# A nanobody at the helical face of SdhE

## The starting complex

The starting design was a 126-residue nanobody modeled against a largely helical face of the bacterial FAD assembly factor SdhE. All structures here were computed, so every effect on binding is a prediction and not a measurement.

Target sequence: MLELDAWLTLFLDTRHGELSVQQQAAFARLLEQDDMVLFDWFTGEQAPPDEFLDVVALIRSTRYPRP

Starting nanobody: QVQLVESGGGLVQAGDSLRLSCAASGRTDSLDIVAWFRQAPGKEREFVAAILLELDVEYYADSVRGRFTISKDNAKNTVNLRMNSLKSEDTAIYYCAARVRLIGHKTSDERGYDYWGQGTQVTVSS

Here is the predicted structure of the unmutated complex.
């Protein structure tokens, strides 16, 4: 899904330094998930598993920053 | 276009170490993941290791975990595979591959890779 790839690319370009070592490992596992699963997590249609909660929150905040 | 050129292959004995290099040229700033695959004669090509260039996050096949290390050298624009404790079953042609997308295929899925090198032969004798 091209839209998700662009979202993740923006996140890496702007926020990768905010990831701890553990969060980087979680990000690596996140990339192995199916596109539709990622879409549901990133749009908020489904909550991610606990291991991905913090990383998904950071990814979502990249596209939907508060004014 | 991106061009990938592997080097460092050769004939070694079991237990030896060997270092492969993948030199990338062209429009390399768009690459997200670089990986090594290998193919032994008569077998399907298999995933060995990959690196997510932005985060230096590494992926390994179970058969090489703990023995092989993938790394990048930004100054030389290369991705390296250090192979320790080589076994005869590591004998194969090793291919460097690169992709411009983070998702859509698993990191181990060769179908997700956009650019491929010509390969370098590694032969491990007992």
């Amino acid at each position: 899904m091209l839209e998700l790839d662009a979202w993740l690319t923006l996140f890496l370009d702007t926020r990768h330094g905010e990831l701890s070592v553990q969060q980087q490992a979680a990000f690596a596992r996140l990339l192995e998930q199916d596109d539709m699963v990622l879409f549901d997590w990133f749009t908020g249609e489904q909550a991610p598993p606990d291991e991905f909660l913090d990383v998904v929150a950071l990814i979502r905040s990249t596209r939907y920053p508060r004014p | 276009q991106v061009q990938l050129v592997e080097s460092g292959g050769g004939l070694v004995q079991a237990g030896d170490s060997l270092r492969l290099s993948c030199a990338a040229s062209g429009r390399t700033d768009s690459l997200d993941i670089v990986a090594w695959f290998r193919q032994a004669p008569g077998k399907e090509r298999e995933f060995v290791a990959a690196i997510l260039l932005e985060l230096d996050v590494e992926y390994y096949a179970d058969s090489v975990r703990g023995r092989f290390t993938i790394s990048k050298d930004n100054a030389k624009n290369t991705v390296n595979l250090r192979m320790n404790s080589l076994k005869s079953e590591d004998t194969a042609i090793y291919y460097c591959a690169a992709r411009v997308r983070l998702i859509g295929h698993k990191t181990s899925d060769e179908r997700g890779y956009d650019y491929w090198g010509q390969g370098t032969q590694v032969t491990v004798s007992s």

Numbering is sequential along each chain, not by an antibody scheme. Residues belong to the binder unless labeled as the target's.

In CDR2, L52, L55 and V57 covered a patch including target L12, L19, F27 and A28, while E54 and Y59 hydrogen-bonded to target H16 and the target A28 backbone. In CDR3, L102 and I103 lay against target L8 and L31 and made backbone hydrogen bonds to target D5, and T107 bonded to target E32. D32 of CDR1 sat near target D5.

Each step mutated the template, meaning the best design so far, and was judged against it.

## CDR2 and CDR3 along the helices

Step 1 was E54A+I103T, and predicted engagement of the target waned. Alanine could not keep E54's hydrogen bond to target H16, and threonine offered less nonpolar surface to target L4, L8, L31 and L38. The variant could not be placed reliably, so these explanations are inferences from the old contacts.

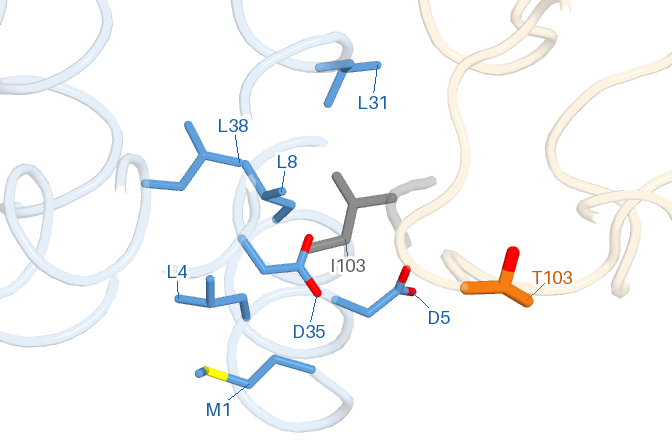
I103T overlaid on the template's pose near target L4, D5, L8 and L31, with the old side chain gray, the new one orange and target residues blue. The close-ups each come from a single predicted structure, whose polar contacts are dashed; the text follows the consensus of the predictions, so the two can differ.

In step 2, the L55S+L102K variant was predicted to engage the target less strongly than the template. L55 had rested against target L12, H16, L19 and F27, and L102 against target L8, L12 and L31. No dependable pose emerged, but a small polar group and a charge would both be poor partners for such greasy surfaces.

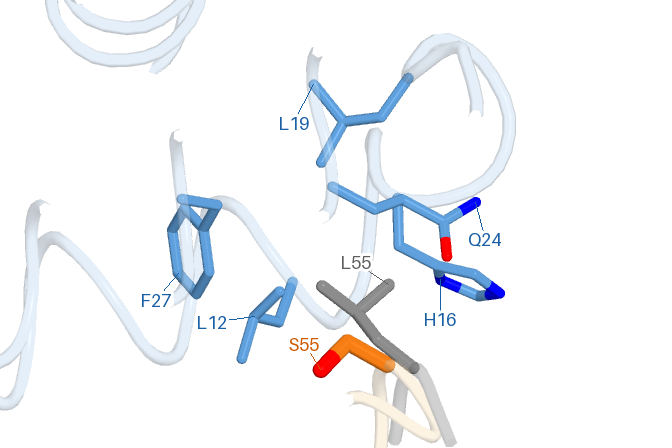
L55S overlaid on the template's pose, with target L12, H16, L19 and F27.

Carrying R101K, the complex of step 3 appeared less stable in the model. R101 had leaned against target D5. Lysine kept the positive charge, so charge alone seemed insufficient here, although the uncertain pose revealed nothing more.

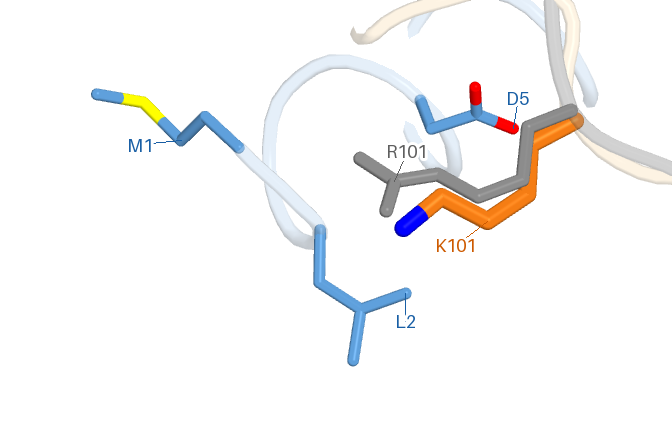
R101K overlaid on the template's pose, with target M1, L2 and D5.

Step 4 tested I103T alone, and predicted affinity diminished. The placement was again uncertain. In this template, the binder may have depended on isoleucine's contact with the target's leucines.

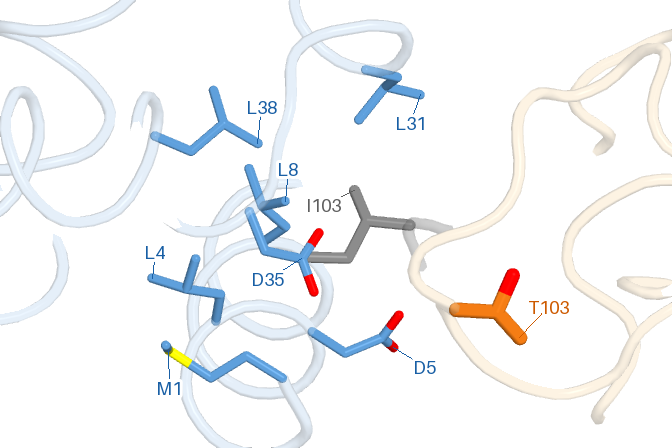
I103T overlaid on the template's pose, with target L4, D5, L8, L31 and L38.

With R101H+K106Y in step 5, modeled engagement weakened. R101 had met target D5, whereas K106 had only grazed target E32. Two positive charges left an acidic neighborhood, but without a trustworthy pose no cause could be assigned. The starting design remained the template.

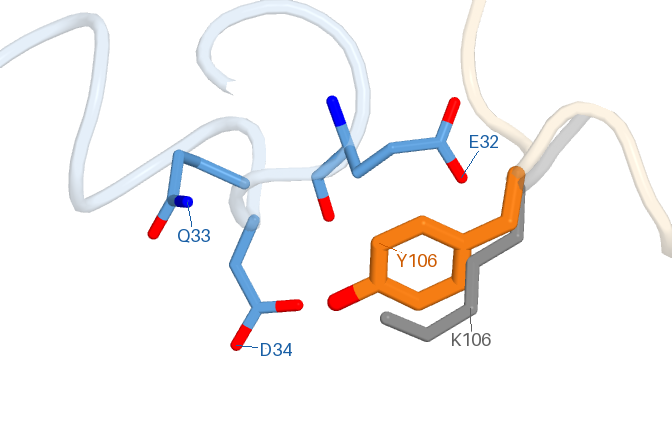
K106Y overlaid on the template's pose, with target E32, Q33 and D34.

## Around target D5 and D13

In step 6, the D32Y+R101S variant was predicted to engage the target far more strongly, and it became the template. D32 had put a negative charge near target D5. Y32 instead lay across target T9, L12 and D13 and hydrogen-bonded to that last residue, while S101 only brushed target D5.

Elsewhere, L52 reached target L31, L55 reached target Q24 and L102 reached target T9, although E54 lost its packing against target H16. Exchanging repulsion for aromatic contact plausibly helped, and the small serine may have made room, but neither mutation was tested alone.

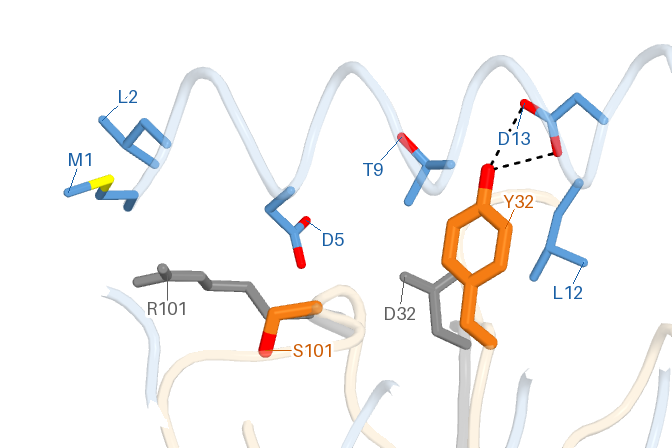
D32Y+R101S, with target D5, T9, L12 and D13.

## The CDR3 loop

Carrying D114N, the modeled complex of step 7 appeared about as stable as the template. Neither side chain made lasting contact with the target, which probably explains why the charge mattered little. The mutation was not kept.

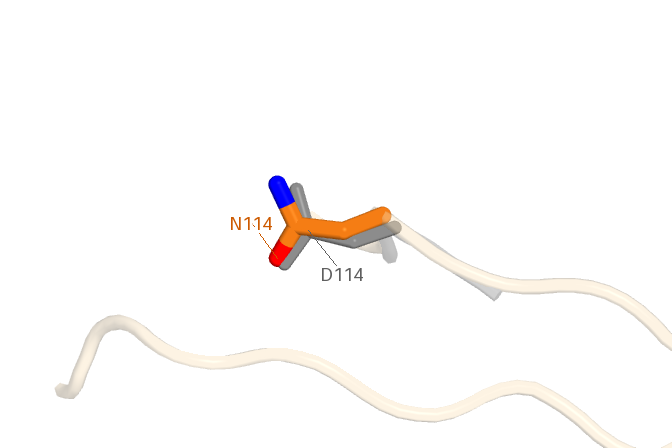
D114N, with no target residue close enough to draw.

Step 8 introduced L102I+I103F, and predicted affinity fell sharply. I102 kept leucine's partners, and F103 even added contact with target D35. However, L52 lost target L31, and G104 lost a backbone hydrogen bond to target D35. The altered branching or the bulky ring may have displaced the loop, so touching more of the target need not mean fitting it better.

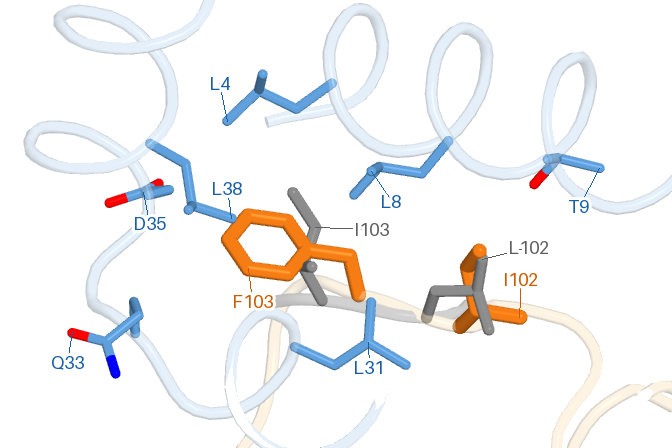
L102I+I103F, with target L4, L8, T9, L31, D35 and L38.

With G104S+T107A in step 9, predicted engagement dropped steeply. S104 lost glycine's backbone bond to target D35, and A107 held target E32 through its backbone only, having no hydroxyl to offer. A new hydrogen bond from S101 to target D5 apparently did not compensate.

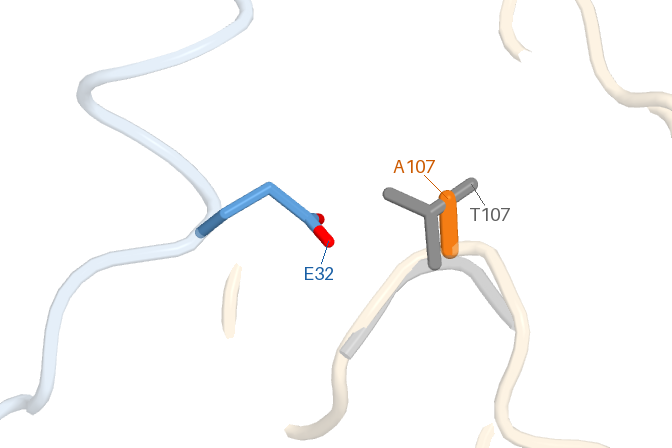
T107A, with target E32.

In step 10, the G104A variant engaged the target less strongly in the model. A104 lost the bond to target D35 and merely skimmed target D5, while L55 slipped off target L19. Since both serine and alanine broke the same bond, the loop probably needed glycine's small size or backbone freedom.

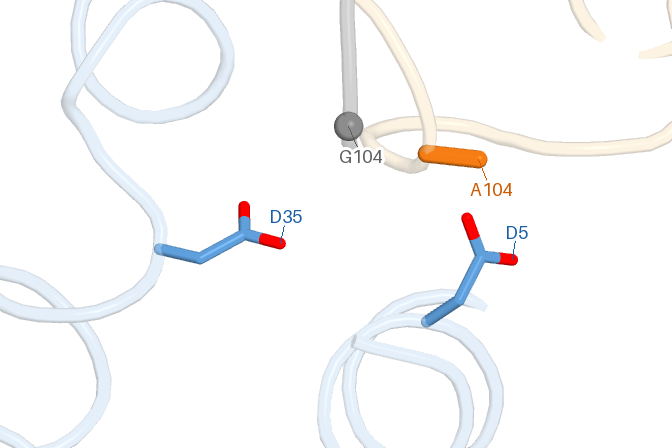
G104A, with target D5 and D35.

Carrying I103T, the complex of step 11 appeared more stable in the model, and this variant became the template. T103 gave up contact with target L8, L31 and L38 but kept target L4 and the backbone bond to target D5. It added hydrogen bonds to target D5 and the target M1 backbone.

The same mutation had fared worse in step 4, before D32Y+R101S. Perhaps that pair anchored the binder well enough for a hydroxyl to pay off, or freed target D5 to accept it. A mutation's value depended on its background.

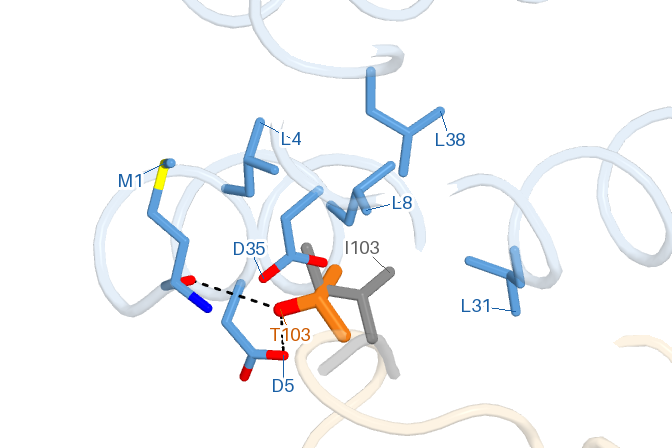
I103T, with target M1, L4, D5, L8 and L31.

## The nonpolar center and its rim

Step 12 made Y59N+L102S, and predicted affinity diminished greatly. Y59 had bonded to the target A28 backbone and rested against target A28 and E32, while L102 had covered target L8, T9, L12 and L31. The variant had no reliable pose, but both shorter, polar replacements probably left surface uncovered.

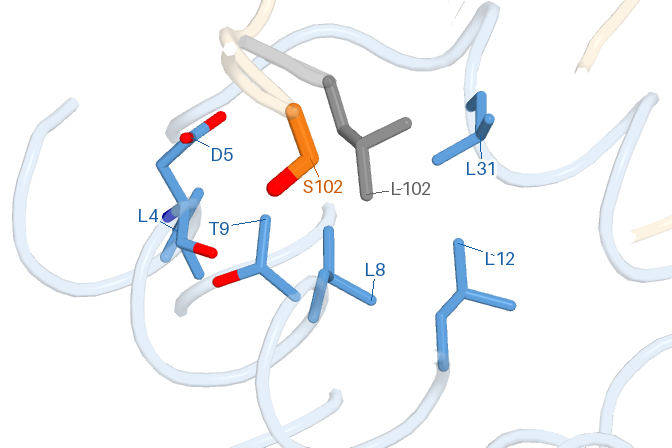
L102S overlaid on the template's pose, with target L8, T9, L12 and L31.

With H105Y in step 13, predicted engagement persisted essentially unchanged. Despite lying beside G104, neither histidine nor tyrosine held any stable contact with the target. The template stayed the same.

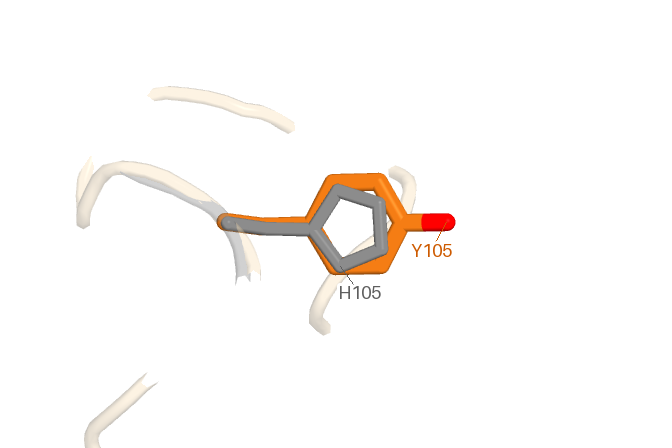
H105Y, with no target residue near enough to show.

In step 14, the H105Y+D114N variant was predicted to engage the target about as strongly as the template. Both positions stayed clear of the interface, and combining two neutral mutations brought nothing worth keeping.

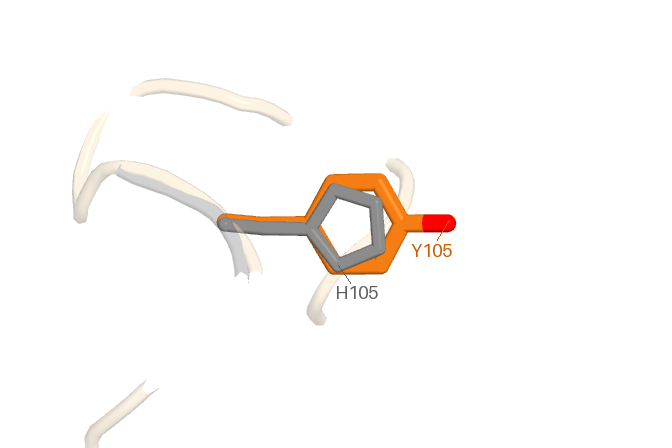
H105Y, with no target residue within drawing range.

Carrying E58P+T107V, the modeled complex of step 15 appeared about as stable as the template, and the pair was not adopted. Position 58 had no persistent target partner before or after. V107 lost threonine's hydrogen bonds to target E32, T103 lost its bond to target M1, and L52 gained contact with target A28. Either the bonds at position 107 were dispensable or the proline offset their loss.

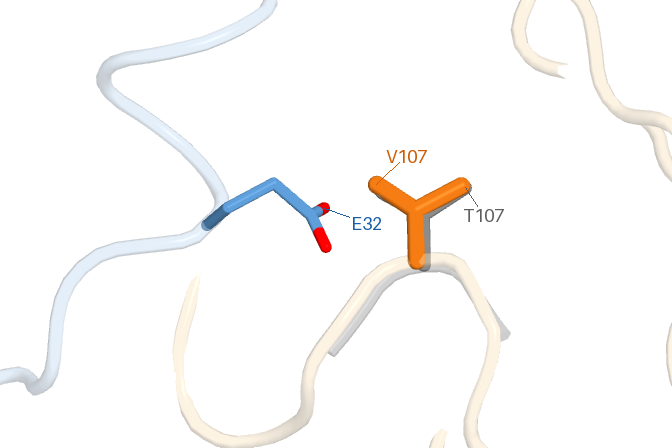
T107V, with target E32.

Step 16 combined D29S+E58P, and predicted affinity improved, making this the template. Neither position, in CDR1 and CDR2 respectively, contacted the target consistently before or after. L52 again gained target A28 and T103 again lost target M1, just as in step 15, so the contacts did not explain the gain. Removing negative charge near an acidic target, or stiffening CDR2 with proline, may have contributed.

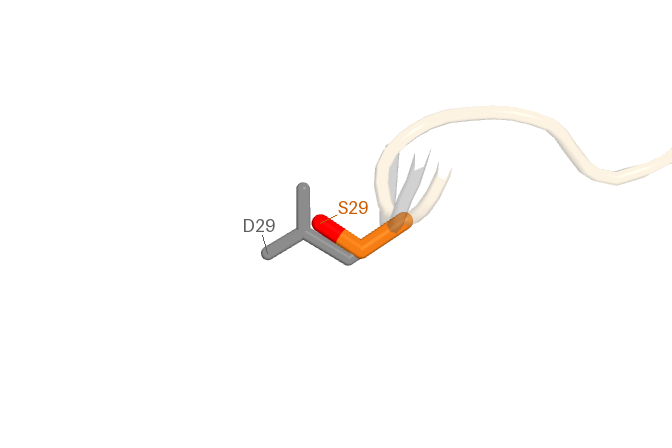
D29S, with no target residue close enough to appear.

## What SdhE asks of a binder

The best design carried D29S+D32Y+E58P+R101S+I103T. It had a confidently modeled interface and was predicted to bind far better than the start.

Final nanobody: QVQLVESGGGLVQAGDSLRLSCAASGRTSSLYIVAWFRQAPGKEREFVAAILLELDVPYYADSVRGRFTISKDNAKNTVNLRMNSLKSEDTAIYYCAARVSLTGHKTSDERGYDYWGQGTQVTVSS

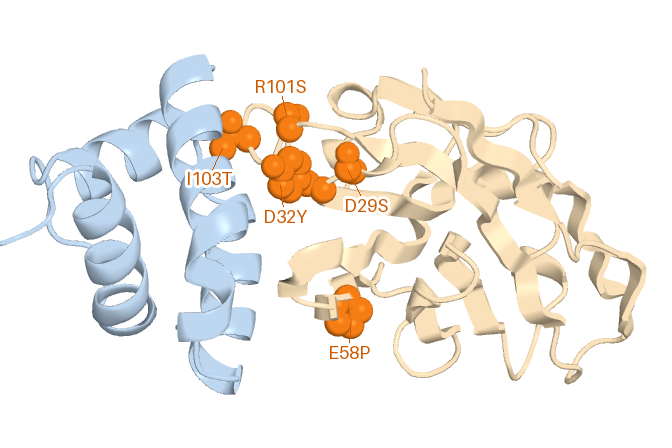
The whole final complex, with the target pale blue, the binder pale orange and side chains that differ from the start as orange spheres.

The predictions favor a nonpolar center, with L52, L55, V57 and L102 covering target L8, L12, F27, A28 and L31. Around it they favor hydrogen-bonding partners: Y32 for target D13, E54 for target H16, Y59 for the target A28 backbone and the G104 backbone for target D35. T103 suited target D5 once Y32 and S101 were present. K106 and T107 bonded to target E32, though the need for these bonds was less clear, and positions 105 and 114 tolerated the changes tried.

The predictions argue against any side chain at position 104 and, on the evidence of paired mutations, against polar or charged replacements for the central leucines, an aromatic ring at 103 and surplus negative charge facing this acidic target.